# Nanobody design against a DUF6314 domain-containing protein

This site posed a problem of mixed chemistry. Its strands carried aromatic and aliphatic side chains among arginines and lysines, with more charges on the neighbouring loops, so a binder had to cover a greasy surface while accommodating a largely positive one. The target was a DUF6314 domain-containing protein from Paracoccaceae, possibly one domain of it, and the binder was a 114-residue nanobody. The structures and outcomes given here were all computed, and although plausible, none has been checked by experiment.

Target sequence: MSGLGSLTALEGRWKMAREIVHDDGRRDVFQGESVFQRSGRRLVQDEAGVLTPARGGTPMKATRRYVWSVDGTRVDVAFGDMRPFHSVPLGVKAYETTYLCPPDRYQVSYDFKDFPEWSAVWQVEGPRKSYRMETRYSRISG

Starting nanobody: QVQLVESGGGLVQAGGSLRLSCAASGSISDSDSMGWYRQAPGKQRELVAAIFVFGMKIYADSVKGRFTLSRDNAKNTVYLQMNSLKPEDTAVYYCNVDSDGDYWGQGTQVTVSS

Computed backbone of the complex, before any changes:
């Protein structure tokens, strides 16, 4: 079966490579890990790594948390404070959805075609920001 | 229009702690970023810590593990807990909000003595 077949398939450690391209040509790079850990009926995703800003900026440590839970044949994704973000159907090879956080719009796209290699793209548009963020995930053996 | 009120600066001995607060007036969206910069005499202003939309936190390498940033969305307030302070942390600390404009506080002095 291709695509993300179950929430359990995400459990474990993942290498992350992320690139953020802004509308002014700035390119930030992130390298790090995501760890999906079981917490009751949910998976808690903690990402941590080093963000290297464009144009010789000083590298910085960055962290973020999401919470994933299954609801029937789909997975709900929430922010670290449990506010809803979006949902992704199980068993699809690719999926796109939009999250509105006025005045900004976040288009989130998943590519599971080559799972366990997978990626997420955020296309972010707003009055004072416009960028594309792509993150690639690969499982860490171990 | 956003106004920022900083508090919590002062004089502290090395190894000590301070907690900075920055309360924002006006409407702050969850998509806005809030954070702290600092500037020591004769140096450029540098990012210390920031929290972005959806809870992403970044820290300057020089403060990671010693400083903790948090945000209370109900109060439109960001906090910087500064532990294990060093003389090198001596600077004016500025609160910043990047929303419908780029807003800065007037700054609060932090002085760490030996």
């Amino acid at each position: 079966m291709s695509g993300l077949g179950s929430l359990t398939a995400l459990e474990g450690r993942w290498k992350m490579a992320r690139e953020i391209v802004h509308d002014d040509g700035r390119r930030d790079v992130f390298q790090g890990e995501s760890v999906f850990q079981r917490s009751g009926r949910r998976l808690v995703q903690d990402e941590a790594g080093v963000l290297t800003p464009a144009r010789g900026g000083t590298p910085m440590k960055a962290t973020r948390r999401y919470v994933w839970s299954v609801d029937g044949t789909r997975v709900d994704v929430a922010f670290g404070d449990m506010r809803p973000f979006h949902s992704v159907p199980l068993g699809v090879k690719a999926y796109e959805t939009t999250y509105l956080c006025p005045p900004d719009r976040y288009q989130v796209s998943y590519d599971f075609k080559d799972f366990p290699e997978w990626s997420a793209v955020w296309q972010v548009e707003g009055p004072r920001k416009s960028y594309r963020m792509e993150t690639r995930y690969s499982r860490i053996s171990g | 229009q956003v106004q920022l009120v900083e508090s919590g600066g002062g004089l502290v001995q090395a190894g000590g702690s301070l907690r900075l607060s920055c309360a924002a007036s006006g409407s702050i969206s969850d998509s806005d970023s809030m954070g702290w910069y600092r500037q020591a005499p004769g140096k450029q202003r540098e990012l210390v810590a920031a929290i972005f939309v959806f809870g992403m936190k970044i820290y300057a390498d020089s403060v990671k593990g010693r400083f903790t940033l948090s945000r209370d969305n109900a109060k439109n307030t960001v906090y910087l807990q500064m532990n294990s302070l060093k003389p090198e942390d001596t600077a004016v600390y500025y609160c910043n909000v990047d929303s419908d404009g780029d807003y800065w506080g007037q700054g609060t002095q932090v002085t760490v003595s030996s």

Numbering runs sequentially along each chain, not by an antibody scheme. At the start, the binder's CDR2 set V53 and F54 against target aromatics and paired its backbone with target K61 and T63. CDR1 reached target R83, the stretch from C101 to D104, and K129, while CDR3 met target R128. Each edit was made on the parent, the best design up to that point.

1. D98T, in CDR3, was predicted to impair binding. Binder D98 had formed a salt bridge with target R128, and with threonine the nanobody could no longer be placed reliably. A short, neutral side chain cannot offset an arginine's charge, which probably explains the setback. The starting design remained the parent.

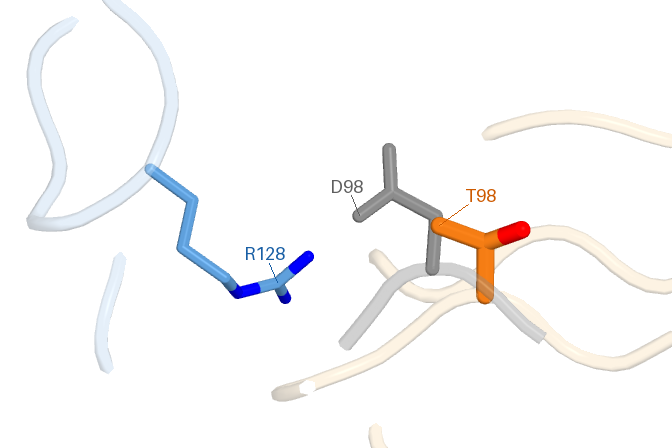
D98T beside target R128, with the old side chain in gray, the new one in orange and target residues in blue. In every panel, a dashed line is a polar contact in that particular model; a bond that most other predictions lack is treated as absent in the text.

2. S99W, also in CDR3, came out behind in the prediction. The backbone of binder S99 had hydrogen-bonded to target R128, whereas the variant had no dependable pose. Tryptophan can stack against arginine, but here its bulk may have disturbed the loop that presented the backbone.

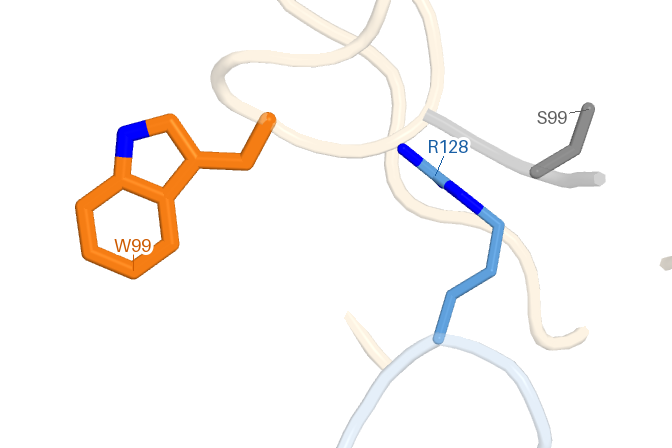
S99W near target R128, with the variant laid onto the parent's pose.

3. With S31N in CDR1, the nanobody was predicted to bind more weakly. Binder S31 had rested against target C101 and hydrogen-bonded to target D104 and, through its backbone, to target K129. No trustworthy arrangement emerged with asparagine, whose larger amide perhaps did not fit where the hydroxyl had.

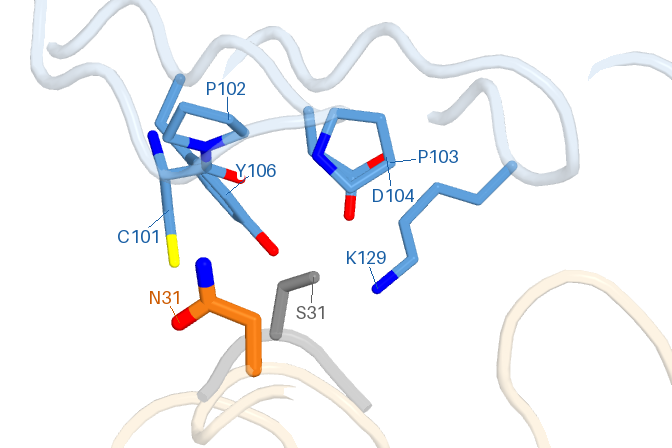
S31N overlaid on the parent's pose, among target C101, D104, Y106 and K129.

4. The CDR3 edit D100L was predicted to impair binding. Binder D100 had only grazed target R128, yet the leucine variant's placement was uncertain. So light a contact explains little, though an acid near this arginine may have helped at a distance.

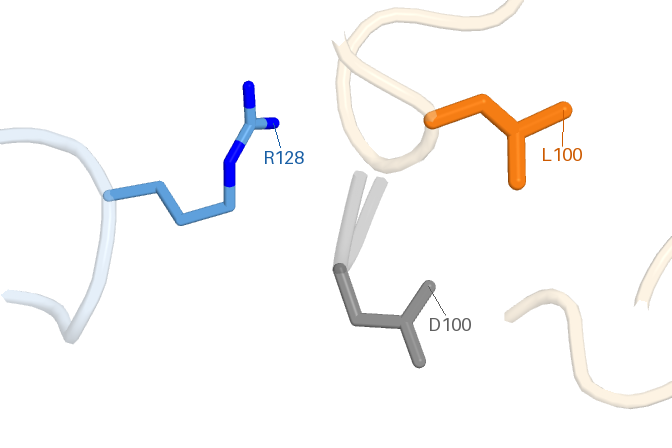
D100L and target R128, with the variant superimposed on the parent's pose.

5. D30R, in CDR1, was predicted to improve binding. Binder D30 had made a salt bridge with target R83, while the arginine lay against target P102 and P103. Elsewhere, binder D32 gained packing and a salt bridge with target K129, and binder M56 met target A62. Binder S29 lost its hydrogen bond to the target P102 backbone, and binder S31 let go of target C101 and D104. Arginine's long stem suits proline rings, but the gain may have come as much from this wider resettling. D30R was carried forward in the new parent.

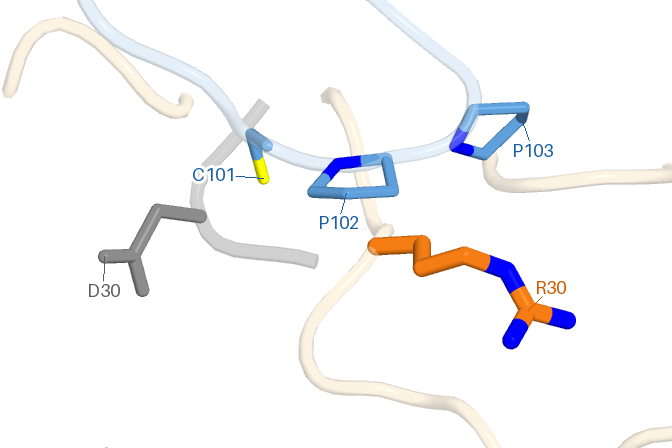
D30R by target C101, P102 and P103, with the earlier binder laid onto the variant's pose.

6. G55S, in CDR2, came out far behind in the prediction. Binder G55 had sat in faint contact with target T63, R64 and F79, and serine left the complex without a credible pose. Glycine permits backbone shapes that other residues resist, but these contacts did not show why serine was so costly.

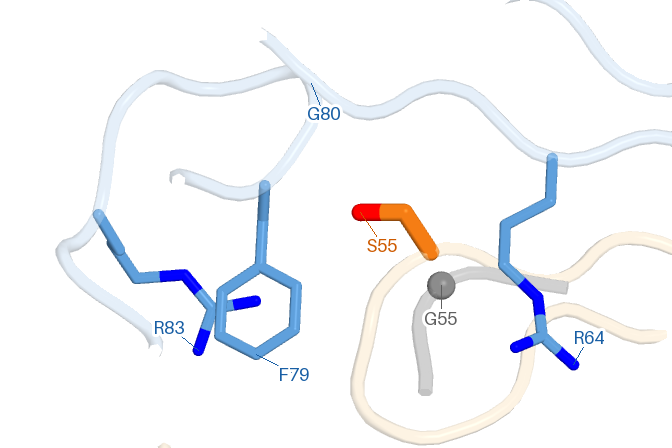
G55S near target R64, F79, G80 and R83.

7. The design with G101F in CDR3 was predicted to bind much more weakly. Binder G101 had just brushed target R128, and with phenylalanine no pose could be trusted. Since there was little contact to lose, the cause may have lain in the shape of the loop.

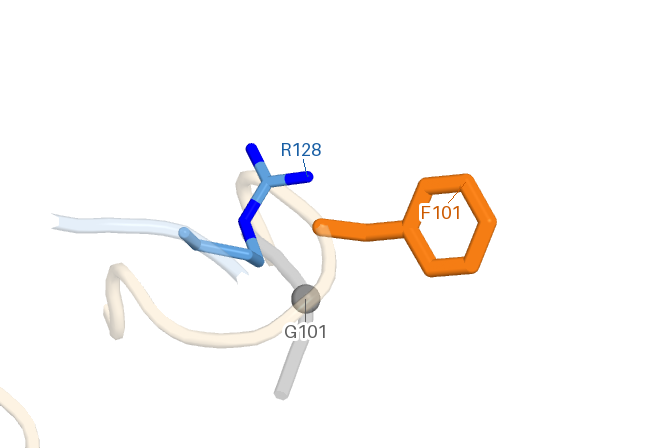
G101F alongside target R128.

8. S29F, in CDR1, was predicted to impair binding. Binder S29 had lightly touched target C101, and the new ring found no lasting partner. Binder F54 gained contact with target F79 and Y99 but lost a backbone hydrogen bond to target Y66, and binder M56 picked up target R64. Binder R30 left target P102, and binder V53 left target Y106. The ring seemed to shift the interface without contributing to it.

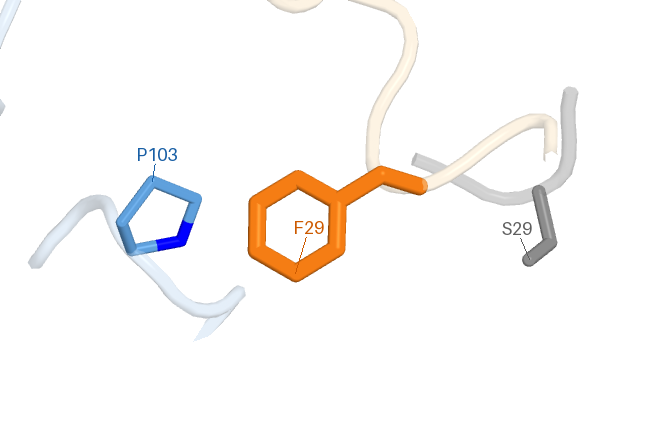
S29F near target P103, with the parent laid onto the variant's pose.

9. S99Y was predicted to impair binding severely. In place of the backbone hydrogen bond between binder S99 and target R128, there was no well-defined complex. Together with the tryptophan result, this suggested that CDR3 accommodated an aromatic ring poorly at this position.

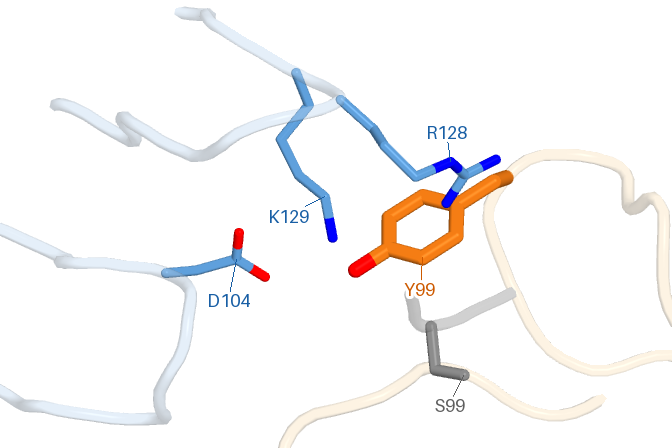
S99Y placed on the parent's pose, near target D104, R128 and K129.

10. D32S, in CDR1, came out behind in the prediction. Binder D32 had lain against target K129 and formed a salt bridge with it, whereas serine kept no steady contact. Binder S31 regained target D104, but binder R30 left target P102 and approached the like-charged target R83, and binder F54 lost target Y131 and M133. The charge pair had probably helped to hold both loops in place.

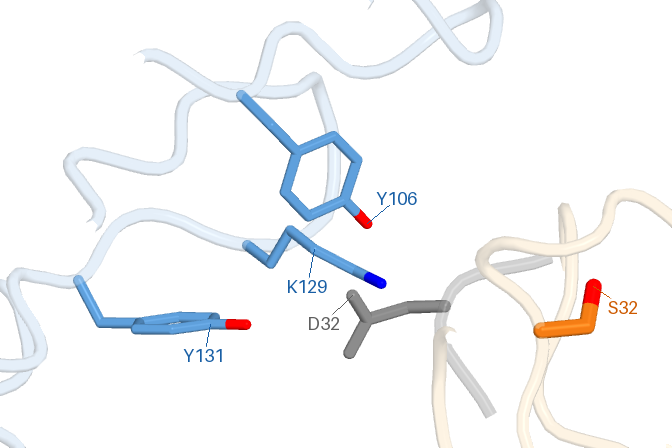
D32S with target Y106, K129 and Y131.

11. With R30P, the nanobody was predicted to bind far more weakly. Binder R30 had leaned on target P102 and P103, and the proline variant could not be positioned with any certainty. Proline lacks arginine's reach and, unlike both arginine and aspartate, restricts the backbone, so it may have distorted CDR1.

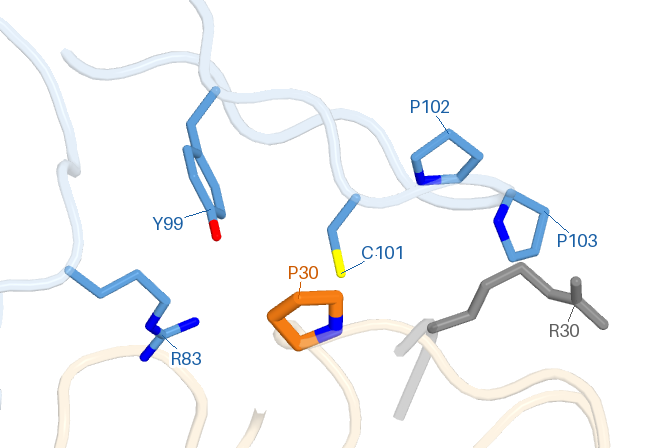
R30P on the parent's pose, among target R83, Y99, C101, P102 and P103.

12. S99K was predicted to impair binding, although the lysine kept the backbone hydrogen bond to target R128. Binder D32 lost its packing and salt bridge with target K129, binder R30 moved from target P102 to the like-charged target R83, and binder F54 gained target F79. Added positive charge probably suited this basic region poorly. All three replacements were also larger than serine, so size may have been their common drawback.

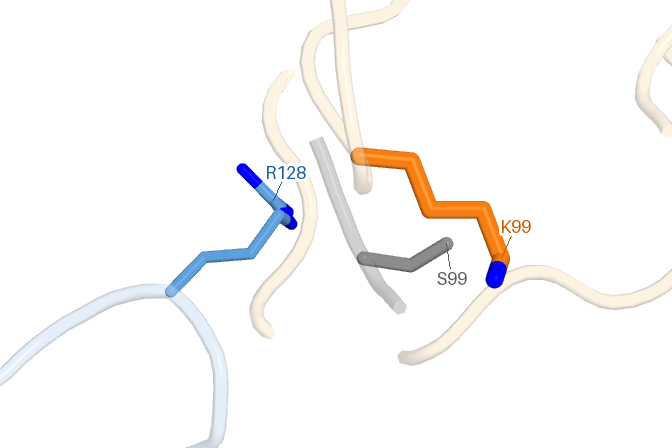
S99K next to target R128.

13. M56E, in CDR2, fell far behind in the prediction. Binder M56 had nestled against target A62, and glutamate gave no reliable pose. Despite the target arginines nearby, a carboxylate was probably costly to shelter from water on this nonpolar spot.

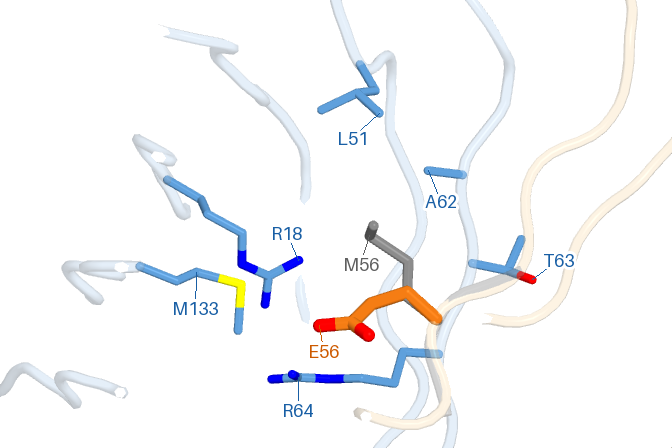
M56E overlaid on the parent's pose, with target R18, L51, A62, R64 and M133.

14. G101S was predicted to impair binding greatly. Binder G101 had made only marginal contact with target R128, yet even this small substitution left the placement unresolved. With serine and phenylalanine both faring so badly, CDR3 probably needed glycine's backbone freedom or its lack of a side chain.

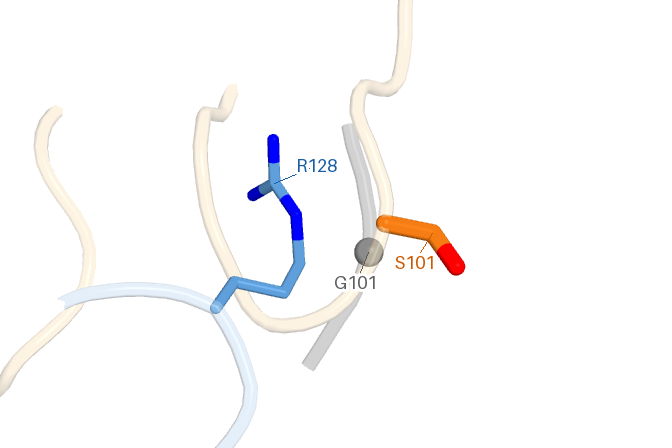
G101S in the vicinity of target R128.

15. The design with F54L in CDR2 was predicted to bind much more tightly. Binder F54 had contacted target Y106, W122, V124, Y131 and M133. Leucine kept Y106 and W122, gave up the others and reached target F85, while the backbone hydrogen bond to target Y66 persisted. Binder R30 lost target P102. A smaller, branched side chain may have fitted among the target's rings better than another rigid ring, despite having fewer partners. F54L joined D30R in the new parent.

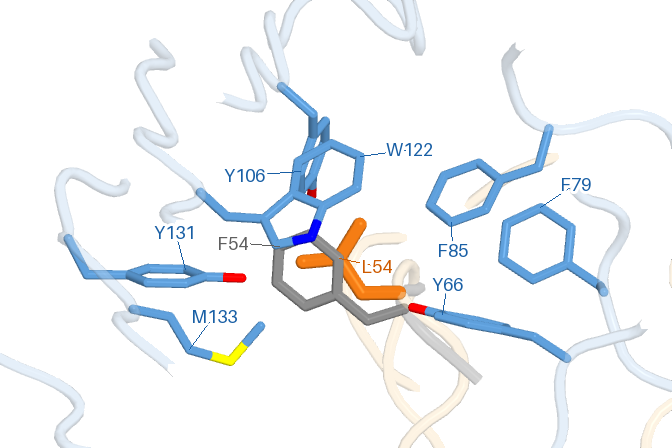
F54L among target Y66, F79, F85, Y106, W122, Y131 and M133.

16. K57I, in CDR2, left predicted binding about the same. Both residues made a backbone-to-backbone hydrogen bond with target T63, which likely explains why the side chain mattered little. Binder Y59 gained packing against target K61, while binder I58 lost target A62. The edit was not kept.

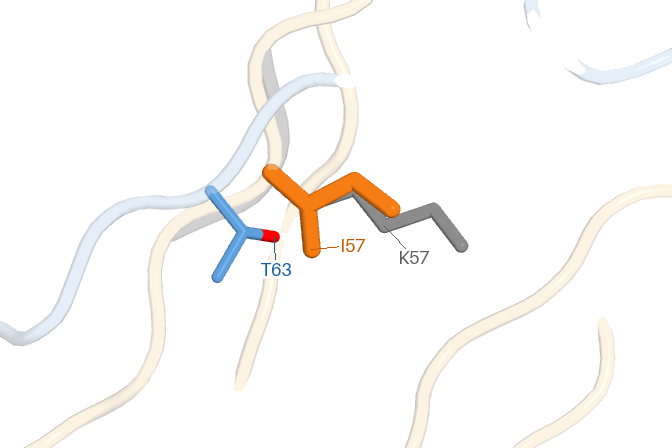
K57I opposite target T63.

17. G55D came out roughly level with the parent in the prediction. Where binder G55 had skimmed target T63, R64 and F79, aspartate sat against F79. Binder R30 gained contact with target F79 and R83 and a salt bridge with target D81, while binder V53 lost target Y106. Glycine was therefore not essential here. The contrast with serine might reflect the acid's basic surroundings or the leucine now at binder position 54, but no design separated these possibilities. The parent was unchanged.

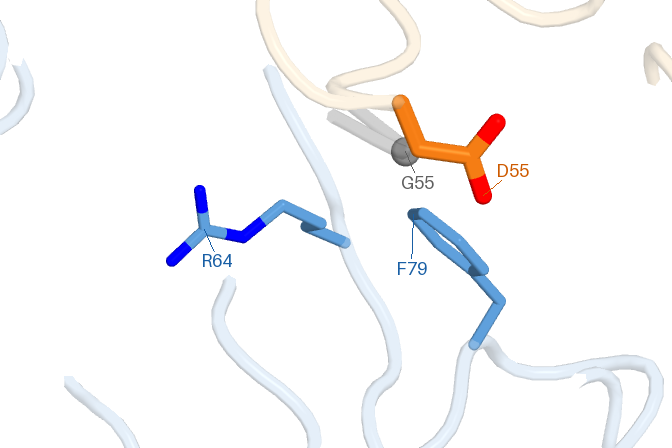
G55D beside target R64 and F79.

18. M56L was predicted to impair binding. Binder M56 had rested on target A62, whereas leucine lay against target R64 instead. The penalty was milder than glutamate's, though on a different parent. Nonpolar character alone seemed insufficient, and methionine's long, unbranched chain may have been what reached the alanine.

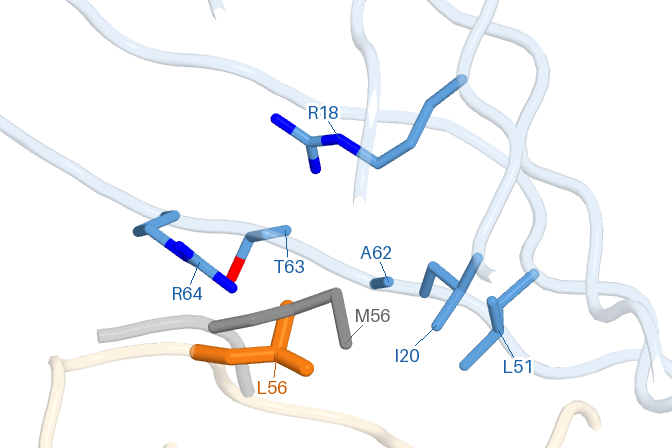
M56L with target R18, I20, L51, A62, T63 and R64.

The best design overall was D30R/F54L, from design 15. It was predicted to bind much more tightly than the starting nanobody, with a confidently modelled interface.

Final sequence: QVQLVESGGGLVQAGGSLRLSCAASGSISRSDSMGWYRQAPGKQRELVAAIFVLGMKIYADSVKGRFTLSRDNAKNTVYLQMNSLKPEDTAVYYCNVDSDGDYWGQGTQVTVSS

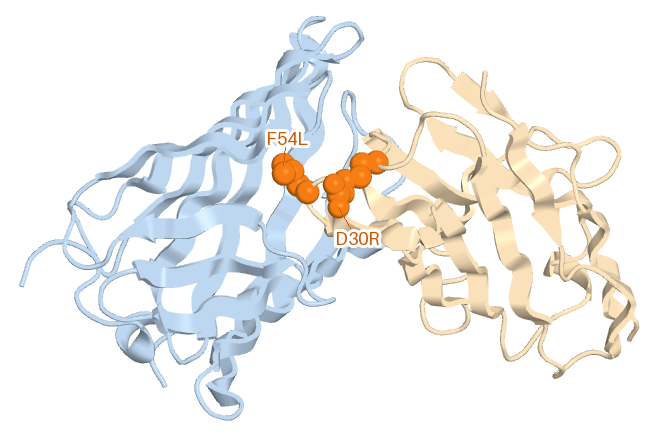
The whole final complex, with the target in pale blue, the binder in pale orange and the side chains that differ from the start as orange spheres.

The predictions favored an interface built on CDR2. Binder position 54 did best with leucine, set against target F85, Y106 and W122, with binder V53 also on Y106. Binder position 56 preferred methionine on target A62 to either leucine or glutamate. The backbones of binder L54, K57 and Y59 bonded to target Y66, T63 and K61, respectively, and position 57 tolerated isoleucine. Binder L47 and I58 covered target M60, and binder K64 and N73 met target K61 and R83, though none of these was varied.

In CDR1, the predictions favored aspartate at binder position 32, paired with target K129, and serine at 29 and 31. Arginine was preferred at 30, although it ended up near the like-charged target R83, so its benefit could not be tied to one contact. In CDR3, they favored serine at 99, with its backbone bonded to target R128, and glycine at 101. The acids at 98 and 100 also seemed worth keeping, although neither made a firm contact in the final model. The changes they disfavored were aromatic rings at binder positions 29, 99 and 101, lysine at 99, proline at 30, serine at 55 or 101, and removal of the acids near target R128 and K129.